The target is holo-[acyl-carrier-protein] synthase, a bacterial enzyme that attaches the phosphopantetheine arm to acyl carrier protein. The starting design is a helical minibinder of 80 residues. Every structure and outcome here is a computed prediction, with no binding measurements behind it.

Target sequence: MEIFVGNDIIEVSRIANLIENVKFLHRVFSDAEIEYCEDKANKAQNYAARFAAKEAVFKALSSKLESNYSINWKDISIEKDDNGRPIIVLYNHSEIFDNYRFDVSLSHVSDYAVANVVMYSKN

Starting binder: SKTMDEVLVDLVKALNGYPDEVFDIILMAVFSGDLSEEELEELKQLARENSGGDEEMAQEVIKALEEIKRIQDAERALQQ

Predicted complex (target, then binder):
């Protein structure tokens, strides 16, 4: 079994400023993420946590993926399972799910968001 | 002088006029870590080549990228 880790921390204010740009919002976040985050009183923290998770996925993937995998920001979607736990959904990249699983943990405080991602082989 | 957050807002605003693929490439490079001089020059060239002849738009992206590099370098120097 191969195991890879990605970690990221980001300032909430940075993401709060960037999501005011409509193109940034829609190029970086999936429709599901936008729907979830716009419904929250602390939406900037929720967006920042999801951005950190996408960065963490890129870091975990960097040791295994060739540059010809065109994984875009919004293809990595942080959604919720039936128990409200965060999960990673990869759109348009089913080959990655053929070989790997992803788990994620999110945390945020007023000024910062943190994500930890574990990518591991199915075998 | 501008903060990193203000420069990132300027960059993303200037990138609005670019093809989606170019927007994604430049954004990903900026967020993946501190830019090397070589990476900076590559991104500046990408901005020029994909401006569709809009020199002012290309210069706005280039200015933002140079300021990001300057801020990154200044922060690194303070860390010793």
């Amino acid at each position: 079994m191969e195991i890879f880790v990605g970690n990221d921390i980001i300032e909430v204010s940075r993401i709060a400023n960037l999501i005011e740009n409509v193109k940034f919002l829609h190029r970086v976040f999936s429709d599901a993420e936008i729907e979830y985050c716009e419904d929250k009183a602390n939406k900037a923290q929720n967006y920042a946590a999801r951005f950190a998770a996408k960065e963490a996925v890129f870091k975990a993937l960097s040791s295994k993926l060739e540059s010809n995998y065109s994984i875009n920001w919004k293809d990595i979607s942080i959604e919720k399972d039936d128990n409200g736990r965060p999960i990673i959904v990869l759109y348009n990249h089913s080959e990655i799910f053929d070989n790997y699983r992803f788990d994620v943990s999110l945390s945020h405080v007023s000024d910062y968001a943190v994500a930890n991602v574990v990518m591991y082989s199915k075998n | 002088s501008k903060t990193m957050d203000e420069v990132l807002v300027d960059l993303v605003k200037a990138l609005n006029g670019y093809p989606d693929e170019v927007f994604d490439i430049i954004l990903m490079a900026v967020f993946s870590g501190d830019l090397s001089e070589e990476e900076l020059e590559e991104l500046k060239q990408l901005a020029r080549e994909n401006s569709g002849g809009d020199e002012e738009m290309a210069q706005e992206v280039i200015k933002a990228l140079e300021e990001i590099k300057r801020i990154q370098d200044a922060e690194r120097a303070l860390q010793q």

The binder lays its first two helices against the target. Along helix 1, its Asp5, Leu8, Val9, Val12 and Asn16 follow the target's surface from Ser13 to Asn21. On helix 2, its Asp20 and Asp24 form salt bridges with the target's Arg27, while its Phe23, Leu27, Met28 and Phe31 meet a largely aromatic patch that includes the target's Phe24, Phe51, Phe58 and Trp73. Each mutant is built on and compared with the best design so far, called the reference. All mutations are in the binder.

Would D24Q+F31D change binding, given that Asp24 pairs with the target's Arg27 and Phe31 touches its Leu18, Phe51 and Trp73?

Yes, binding is predicted to be stronger, and this mutant becomes the reference. Gln24 hydrogen-bonds to the backbone of the target's Ile71 and rests against Trp73, while the target's Arg27 finds the backbone of binder Leu15 and Tyr18. Asp31 touches the target's Phe51 but sits near the like charge of Glu55. The new hydrogen bonds may outweigh the lost ring, though neither mutation is tested alone.

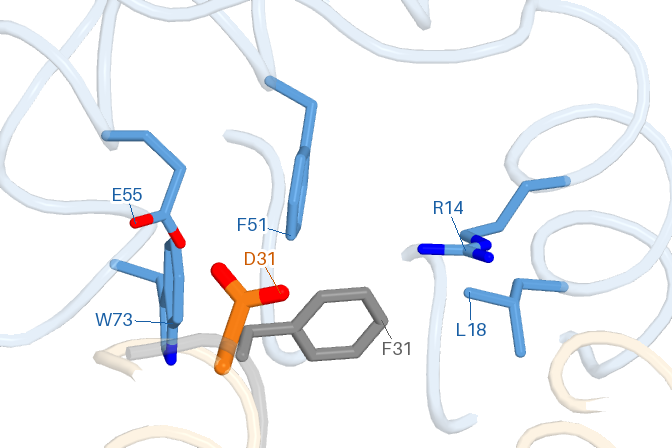
F31D among the target's Leu18, Phe51, Glu55 and Trp73, with the old side chain gray, the new one orange and target residues blue. Here and below, any dashes link polar atoms that lie close in one sampled model; the text goes by what most predictions agree on, which may be fewer bonds.

Does L27M enhance binding, where Leu27 lies against the target's Trp73?

No, it sharply reduces predicted binding, and the leucine stays. Met27 still touches Trp73, and binder Asp31 loses the target's Phe51. So small a change in contacts does not explain so large a drop.

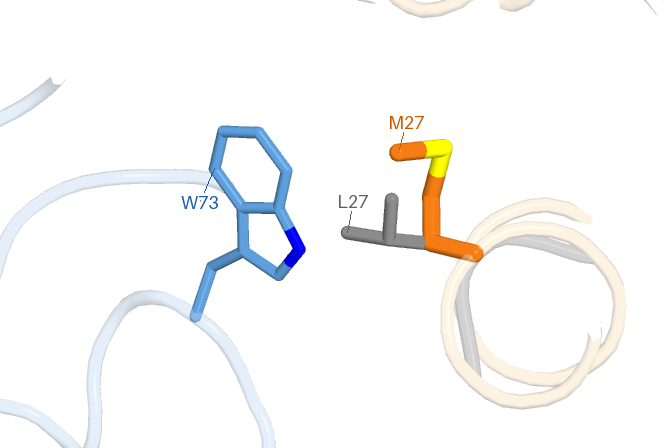
L27M beside the target's Trp73, with the old binder laid onto the new pose.

True or false: would L8V+A29L outperform the reference, in which Leu8 leans on the target's Arg14 and Ala29 has no steady partner?

False, it is predicted to fall far short, and the model finds no reliable placement for it. Valine is shorter than leucine and less suited to a helix, and a leucine at 29 might crowd the binder's own fold, but either cause is conjecture.

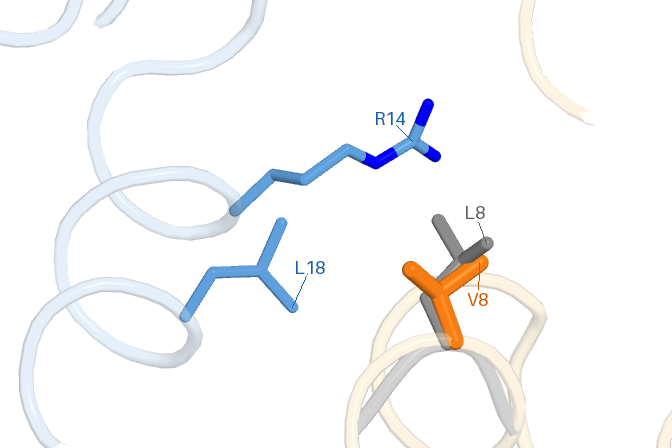
L8V near the target's Arg14 and Leu18, with the mutant laid onto the earlier design's pose.

Would you expect N16D to loosen the hold, when Asn16 hydrogen-bonds to the target's Asn21 and meets Lys23 through both touch and a backbone hydrogen bond?

No, the predicted hold tightens, and Asp16 is carried forward. It keeps the same contacts, while binder Phe23 gains the target's Trp73 and binder Asp31 loses Phe51. A negative charge may be welcome beside the target's Lys23, but no new salt bridge appears, so the reason is uncertain.

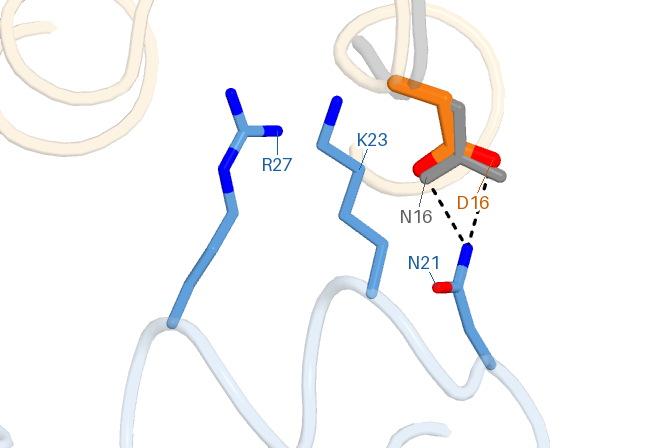
N16D with the target's Asn21, Lys23 and Arg27.

Following E21D+D31F+S32R+R76A, how does the binder compare? Of the residues replaced, only Asp31 is engaged with the target, lying near the like charge of Glu55.

It is predicted to bind better, and all four mutations enter the reference. The restored Phe31 settles against the target's Arg14, Leu18 and Phe51, and binder Asp5 gains a hydrogen bond to the target's Ser13. The other new residues make no steady contact. Trading a repelled carboxylate for a ring that fills a hydrophobic site is a plausible cause, although the mutant does not isolate it.

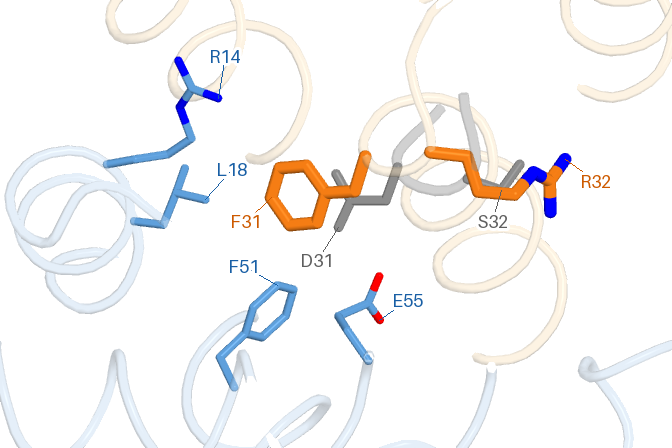
D31F and S32R with the target's Arg14, Leu18, Phe51 and Glu55.

Is there any penalty from D16E+Q24E? Asp16 holds the target's Asn21 and Lys23, and Gln24 hydrogen-bonds to its Ile71 backbone and Trp73 while touching Asn72.

None is predicted, and no bonus either, so the reference stands. Glu16 keeps both partners. Glu24 turns to a salt bridge with the target's Arg27, which lets go of the backbone of binder Leu15 and Tyr18, while binder Asp20 pairs with the target's Lys23. One polar network seems to substitute for another.

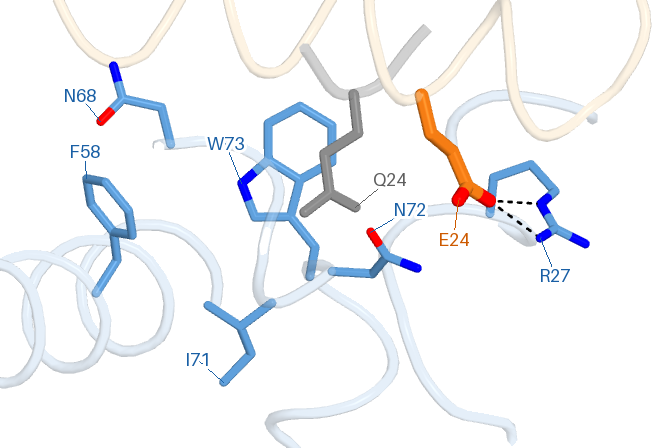
Q24E with the target's Arg27, Ile71, Asn72 and Trp73.

Would Y18F+Q24D make any difference, with Tyr18 bonded through backbone to the target's Arg27 and Gln24 engaging its Ile71, Asn72 and Trp73?

No, predicted binding is essentially the same, and neither mutation is kept. Asp24 pairs with the target's Arg27, and the backbone bond of Phe18 moves to Lys23. This resembles the previous acidic arrangement, and suggests that the tyrosine hydroxyl matters little.

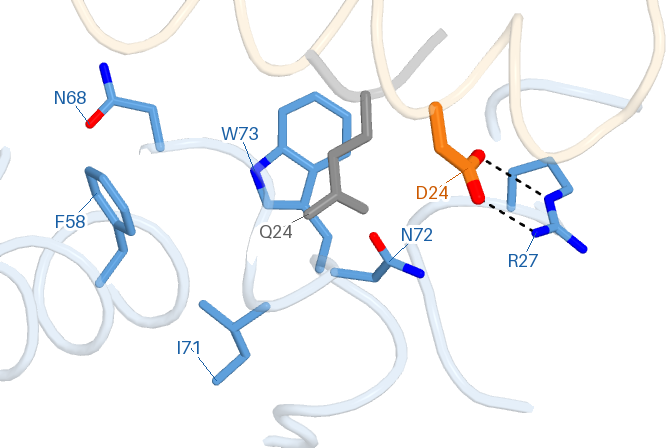
Q24D with the target's Arg27, Ile71, Asn72 and Trp73.

Does L27M+M28K enhance binding, where Leu27 touches the target's Phe24 and Trp73, and Met28 its Phe58, Asn68 and Trp73?

No, predicted binding is about level, and the reference stays. Met27 keeps only Trp73. Lys28 runs its carbon chain along the target's Phe58, Tyr69 and Trp73 and hydrogen-bonds to the backbone of Asn68, Tyr69 and Ile71, while binder Gln24 loses its Ile71 bond. Lysine may offset a cost from Met27, but the background has also changed since L27M was tried alone.

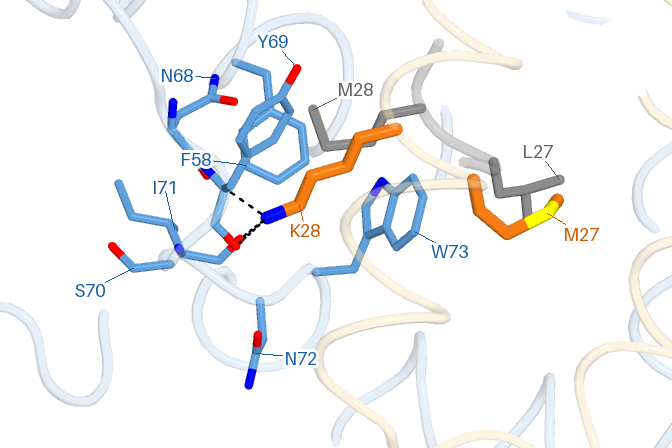
M28K and L27M with the target's Phe58, Asn68, Tyr69, Ile71 and Trp73.

True or false: would D5E+L27A beat the reference? Asp5 hydrogen-bonds to the target's Ser13 and forms a salt bridge with Arg14, close to the like charge of Glu11, and Leu27 touches the target's Phe24 and Trp73.

False, it is predicted to underperform. Glu5 keeps the Ser13 bond but loses the salt bridge, and Ala27 reaches Trp73 but not Phe24. Poorer charge pairing and a less filled aromatic patch could each contribute.

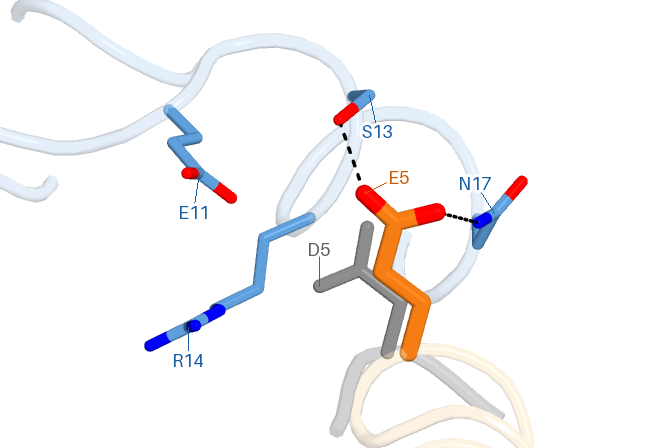
D5E with the target's Glu11, Ser13 and Arg14.

Would you expect F23Y to loosen the hold, with Phe23 nestled among the target's Phe24, Arg27, Val28 and Trp73?

Yes, the predicted hold loosens, so phenylalanine remains. Tyr23 keeps the target's Phe24 and Arg27 but loses Val28 and Trp73. The hydroxyl is the only difference, and it probably fits poorly in this nonpolar pocket, where it would shed water without gaining a partner.

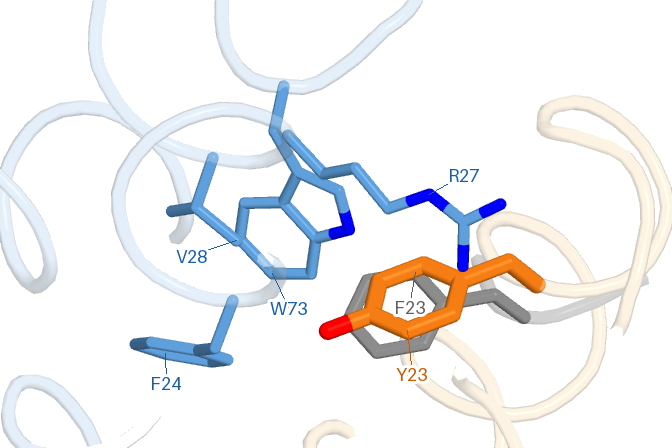
F23Y with the target's Phe24, Arg27, Val28 and Trp73.

Following D5Q+F23Y+I25V+L27K, how does the binder fare? Asp5 pairs with the target's Arg14, Ile25 touches its Tyr69, and Phe23 and Leu27 share its Phe24 and Trp73.

It is predicted to bind far worse than the reference, with no trustworthy pose. Tyr23 is already unfavorable alone. Removing the charge at 5 and putting lysine among aromatic rings may add to the damage, but the shares cannot be separated.

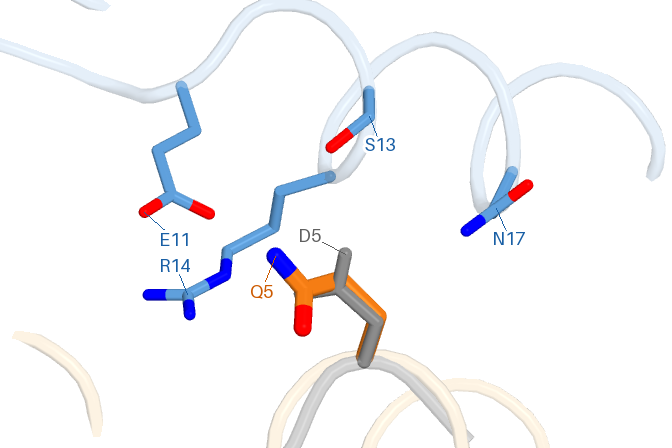
D5Q near the target's Glu11, Ser13 and Arg14, with the mutant laid onto the earlier design's pose.

Is there any penalty from D16N+Q24D, where Asp16 meets the target's Asn21 and Lys23, and Gln24 its Ile71, Asn72 and Trp73?

The prediction shows neither penalty nor bonus, and the reference holds. Asn16 keeps both hydrogen bonds, Asp24 pairs with the target's Arg27, and binder Asp20 with its Lys23. Both positions are back to their starting residues, so the earlier gains there appear to depend on the rest of the binder, in a way the contacts do not explain.

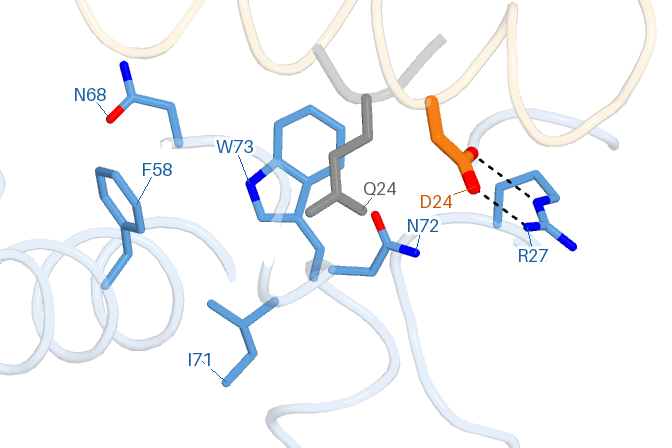
Q24D beside the target's Arg27, Ile71, Asn72 and Trp73.

Would L8M+V9I alter binding, given that Leu8 rests on the target's Arg14 and Val9 on its Asn17?

No, the model sees essentially no difference, and the pair is not adopted. Met8 keeps Arg14 and also reaches the target's Leu18, while Ile9 stays on Asn17. These conservative swaps seem to cover much the same surface.

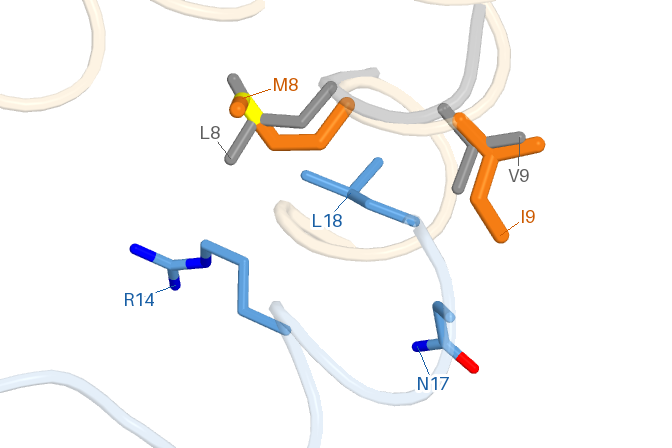
L8M and V9I with the target's Arg14, Asn17 and Leu18.

Does D5S+Q24L enhance binding, where Asp5 bonds to the target's Ser13 and Arg14, and Gln24 to its Ile71 backbone and Trp73?

No, it reduces predicted binding. Ser5 hydrogen-bonds to the target's Asn17 instead, and Leu24 touches Trp73 without any hydrogen bond. Binder Phe23 and Leu27 both lose that tryptophan. The likely cost is giving up polar anchors at both sites, as leucine can join neither of the networks seen at 24.

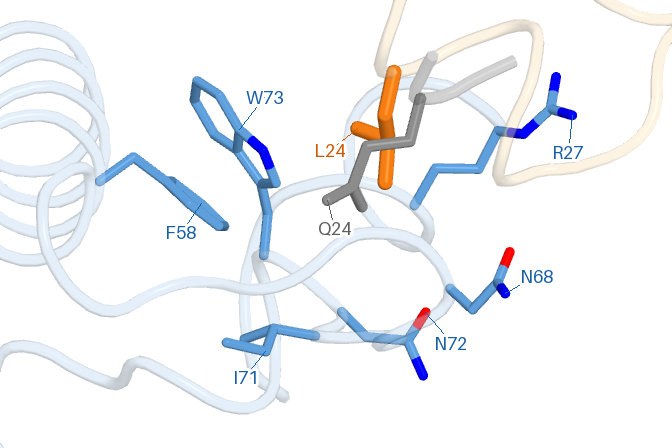
Q24L with the target's Arg27, Ile71, Asn72 and Trp73.

True or false: would D16S+Y18W outperform the reference, whose Asp16 engages the target's Asn21 and Lys23 and whose Tyr18 has a backbone bond to its Arg27?

False, it is expected to underperform. Ser16 still meets Asn21 and Lys23, but its backbone bond shifts to Arg27. Trp18 keeps the old bond and adds nothing, and binder Phe23 loses the target's Val28. These modest shifts leave the cause unclear.

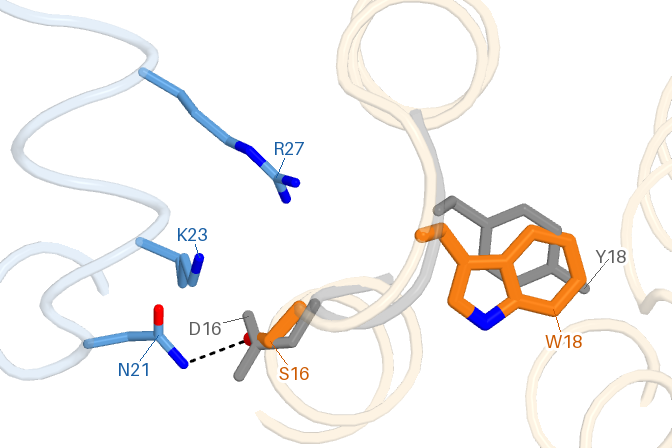
D16S and Y18W with the target's Asn21, Lys23 and Arg27.

Would you expect V9I alone to loosen the hold, with Val9 lying against the target's Asn17?

No, the predicted hold is about unchanged, and valine stays. Ile9 touches the same residue, and its extra carbon finds no new partner. Together with the earlier tie for L8M+V9I, this suggests that Met8 is roughly neutral too.

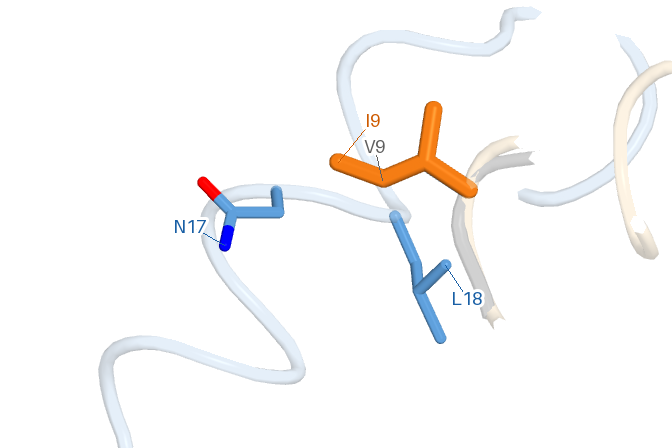
V9I with the target's Asn17 and Leu18.

Following L8F+D20P+F23Y+Q24G, how does the binder compare? Leu8 touches the target's Arg14, Asp20 pairs with its Arg27, Phe23 fills the pocket by its Val28, and Gln24 bonds to its Ile71 and Trp73.

It is predicted to bind far worse. Phe8 stays on Arg14, but Pro20 only grazes the target's Asn72, Gly24 hardly reaches Trp73, and Tyr23 again loses Val28 and Trp73. Much of helix 2's grip is gone, and glycine may also destabilize that helix.

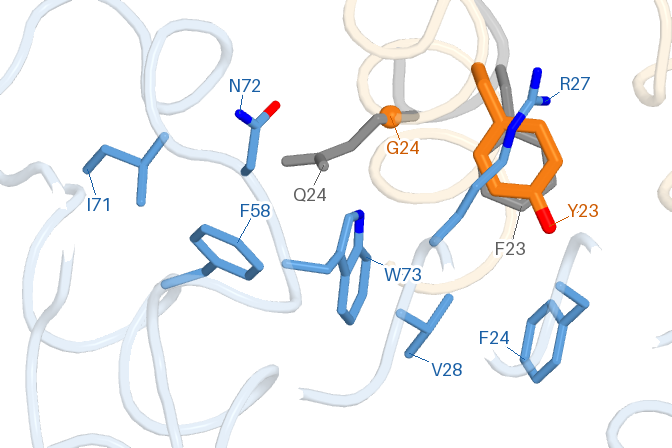
F23Y and Q24G with the target's Phe24, Arg27, Val28, Ile71 and Trp73.

Is there any penalty from D16T+F31M, where Asp16 hydrogen-bonds to the target's Asn21 and Lys23, and Phe31 covers its Arg14, Leu18 and Phe51?

Yes, a large one is predicted, and the binder shifts its pose. Thr16 touches Lys23 but makes neither hydrogen bond, Met31 keeps only Phe51, and binder Phe23 loses the target's Val28 and Trp73. Weakening two separate anchors together may be what lets the binder slide.

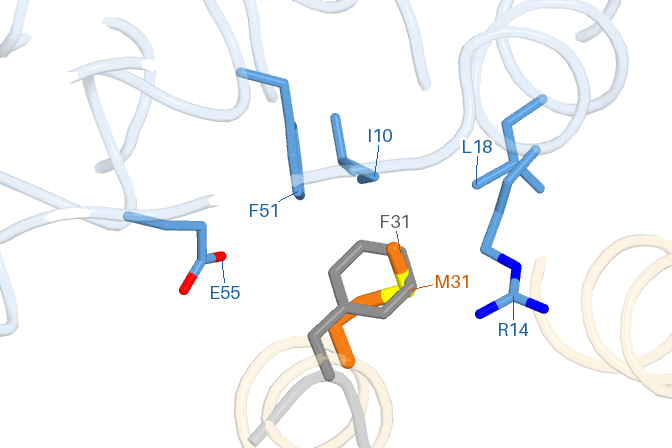
F31M with the target's Arg14, Leu18 and Phe51.

Would D5N+V12L+D16Y+D20W change binding? The binder's Asp5, Asp16 and Asp20 face the target's Arg14, Lys23 and Arg27 respectively, and Val12 fits among its Leu18, Asn21 and Phe24.

Yes, binding is predicted to be far weaker, and the model cannot place the mutant with confidence. Stripping acids from opposite a basic surface while adding bulk probably spoils both charge and shape matching, though no single mutation can be blamed.

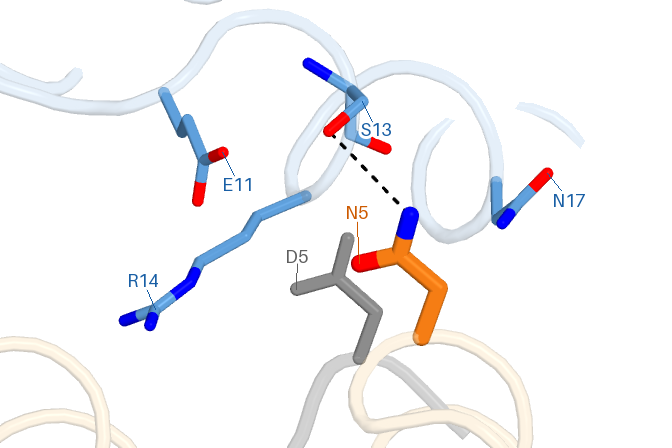
D5N near the target's Glu11, Ser13 and Arg14, with the mutant laid onto the earlier design's pose.

The best design overall is therefore the reference established by E21D+D31F+S32R+R76A. It differs from the start by N16D+E21D+D24Q+S32R+R76A, has a confidently modelled interface, and is predicted to bind far better than the starting design.

Its sequence: SKTMDEVLVDLVKALDGYPDDVFQIILMAVFRGDLSEEELEELKQLARENSGGDEEMAQEVIKALEEIKRIQDAEAALQQ

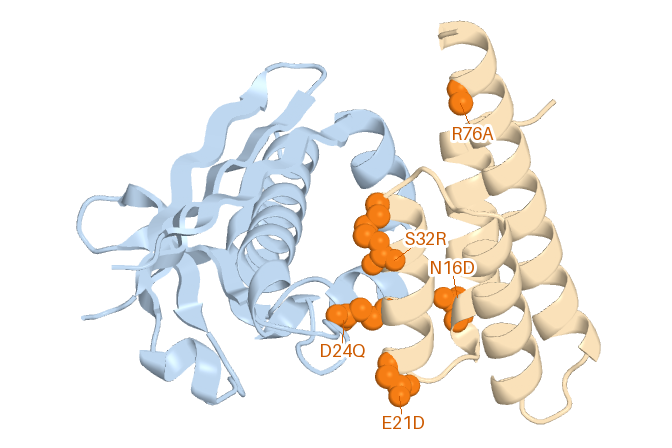
The whole final complex, with the target pale blue, the binder pale orange and the side chains that differ from the start as orange spheres.

For this target, the predictions favor a hydrophobic center on helix 2, bordered by acids and hydrogen bonds. The center consists of binder Phe23, Leu27, Met28 and Phe31, set against the target's Leu18, Phe24, Val28, Phe51, Phe58 and Trp73. Phenylalanine at 23 and leucine at 27 have the most direct support, since each is tested by a single mutation. Phenylalanine looks best at 31, and lysine at 28 is tolerated alongside Met27.

Around that center, the predictions favor aspartate at binder positions 5 and 20, opposite the target's Arg14 and Arg27. Position 16 suits aspartate, with glutamate or asparagine tolerated in mutants that also have an acid at 24. Position 24 needs a polar side chain, either glutamine reaching the target's Ile71 backbone and Trp73 or an acid pairing with its Arg27. On helix 1, aliphatic residues at 8, 9 and 12 complete the fit, with room for methionine at 8 and isoleucine at 9.

The predictions argue against a hydroxyl at 23 and, less firmly because the mutations come in groups, against small or charged residues at 27, leucine or glycine at 24, and replacing the aspartates with neutral, bulky side chains.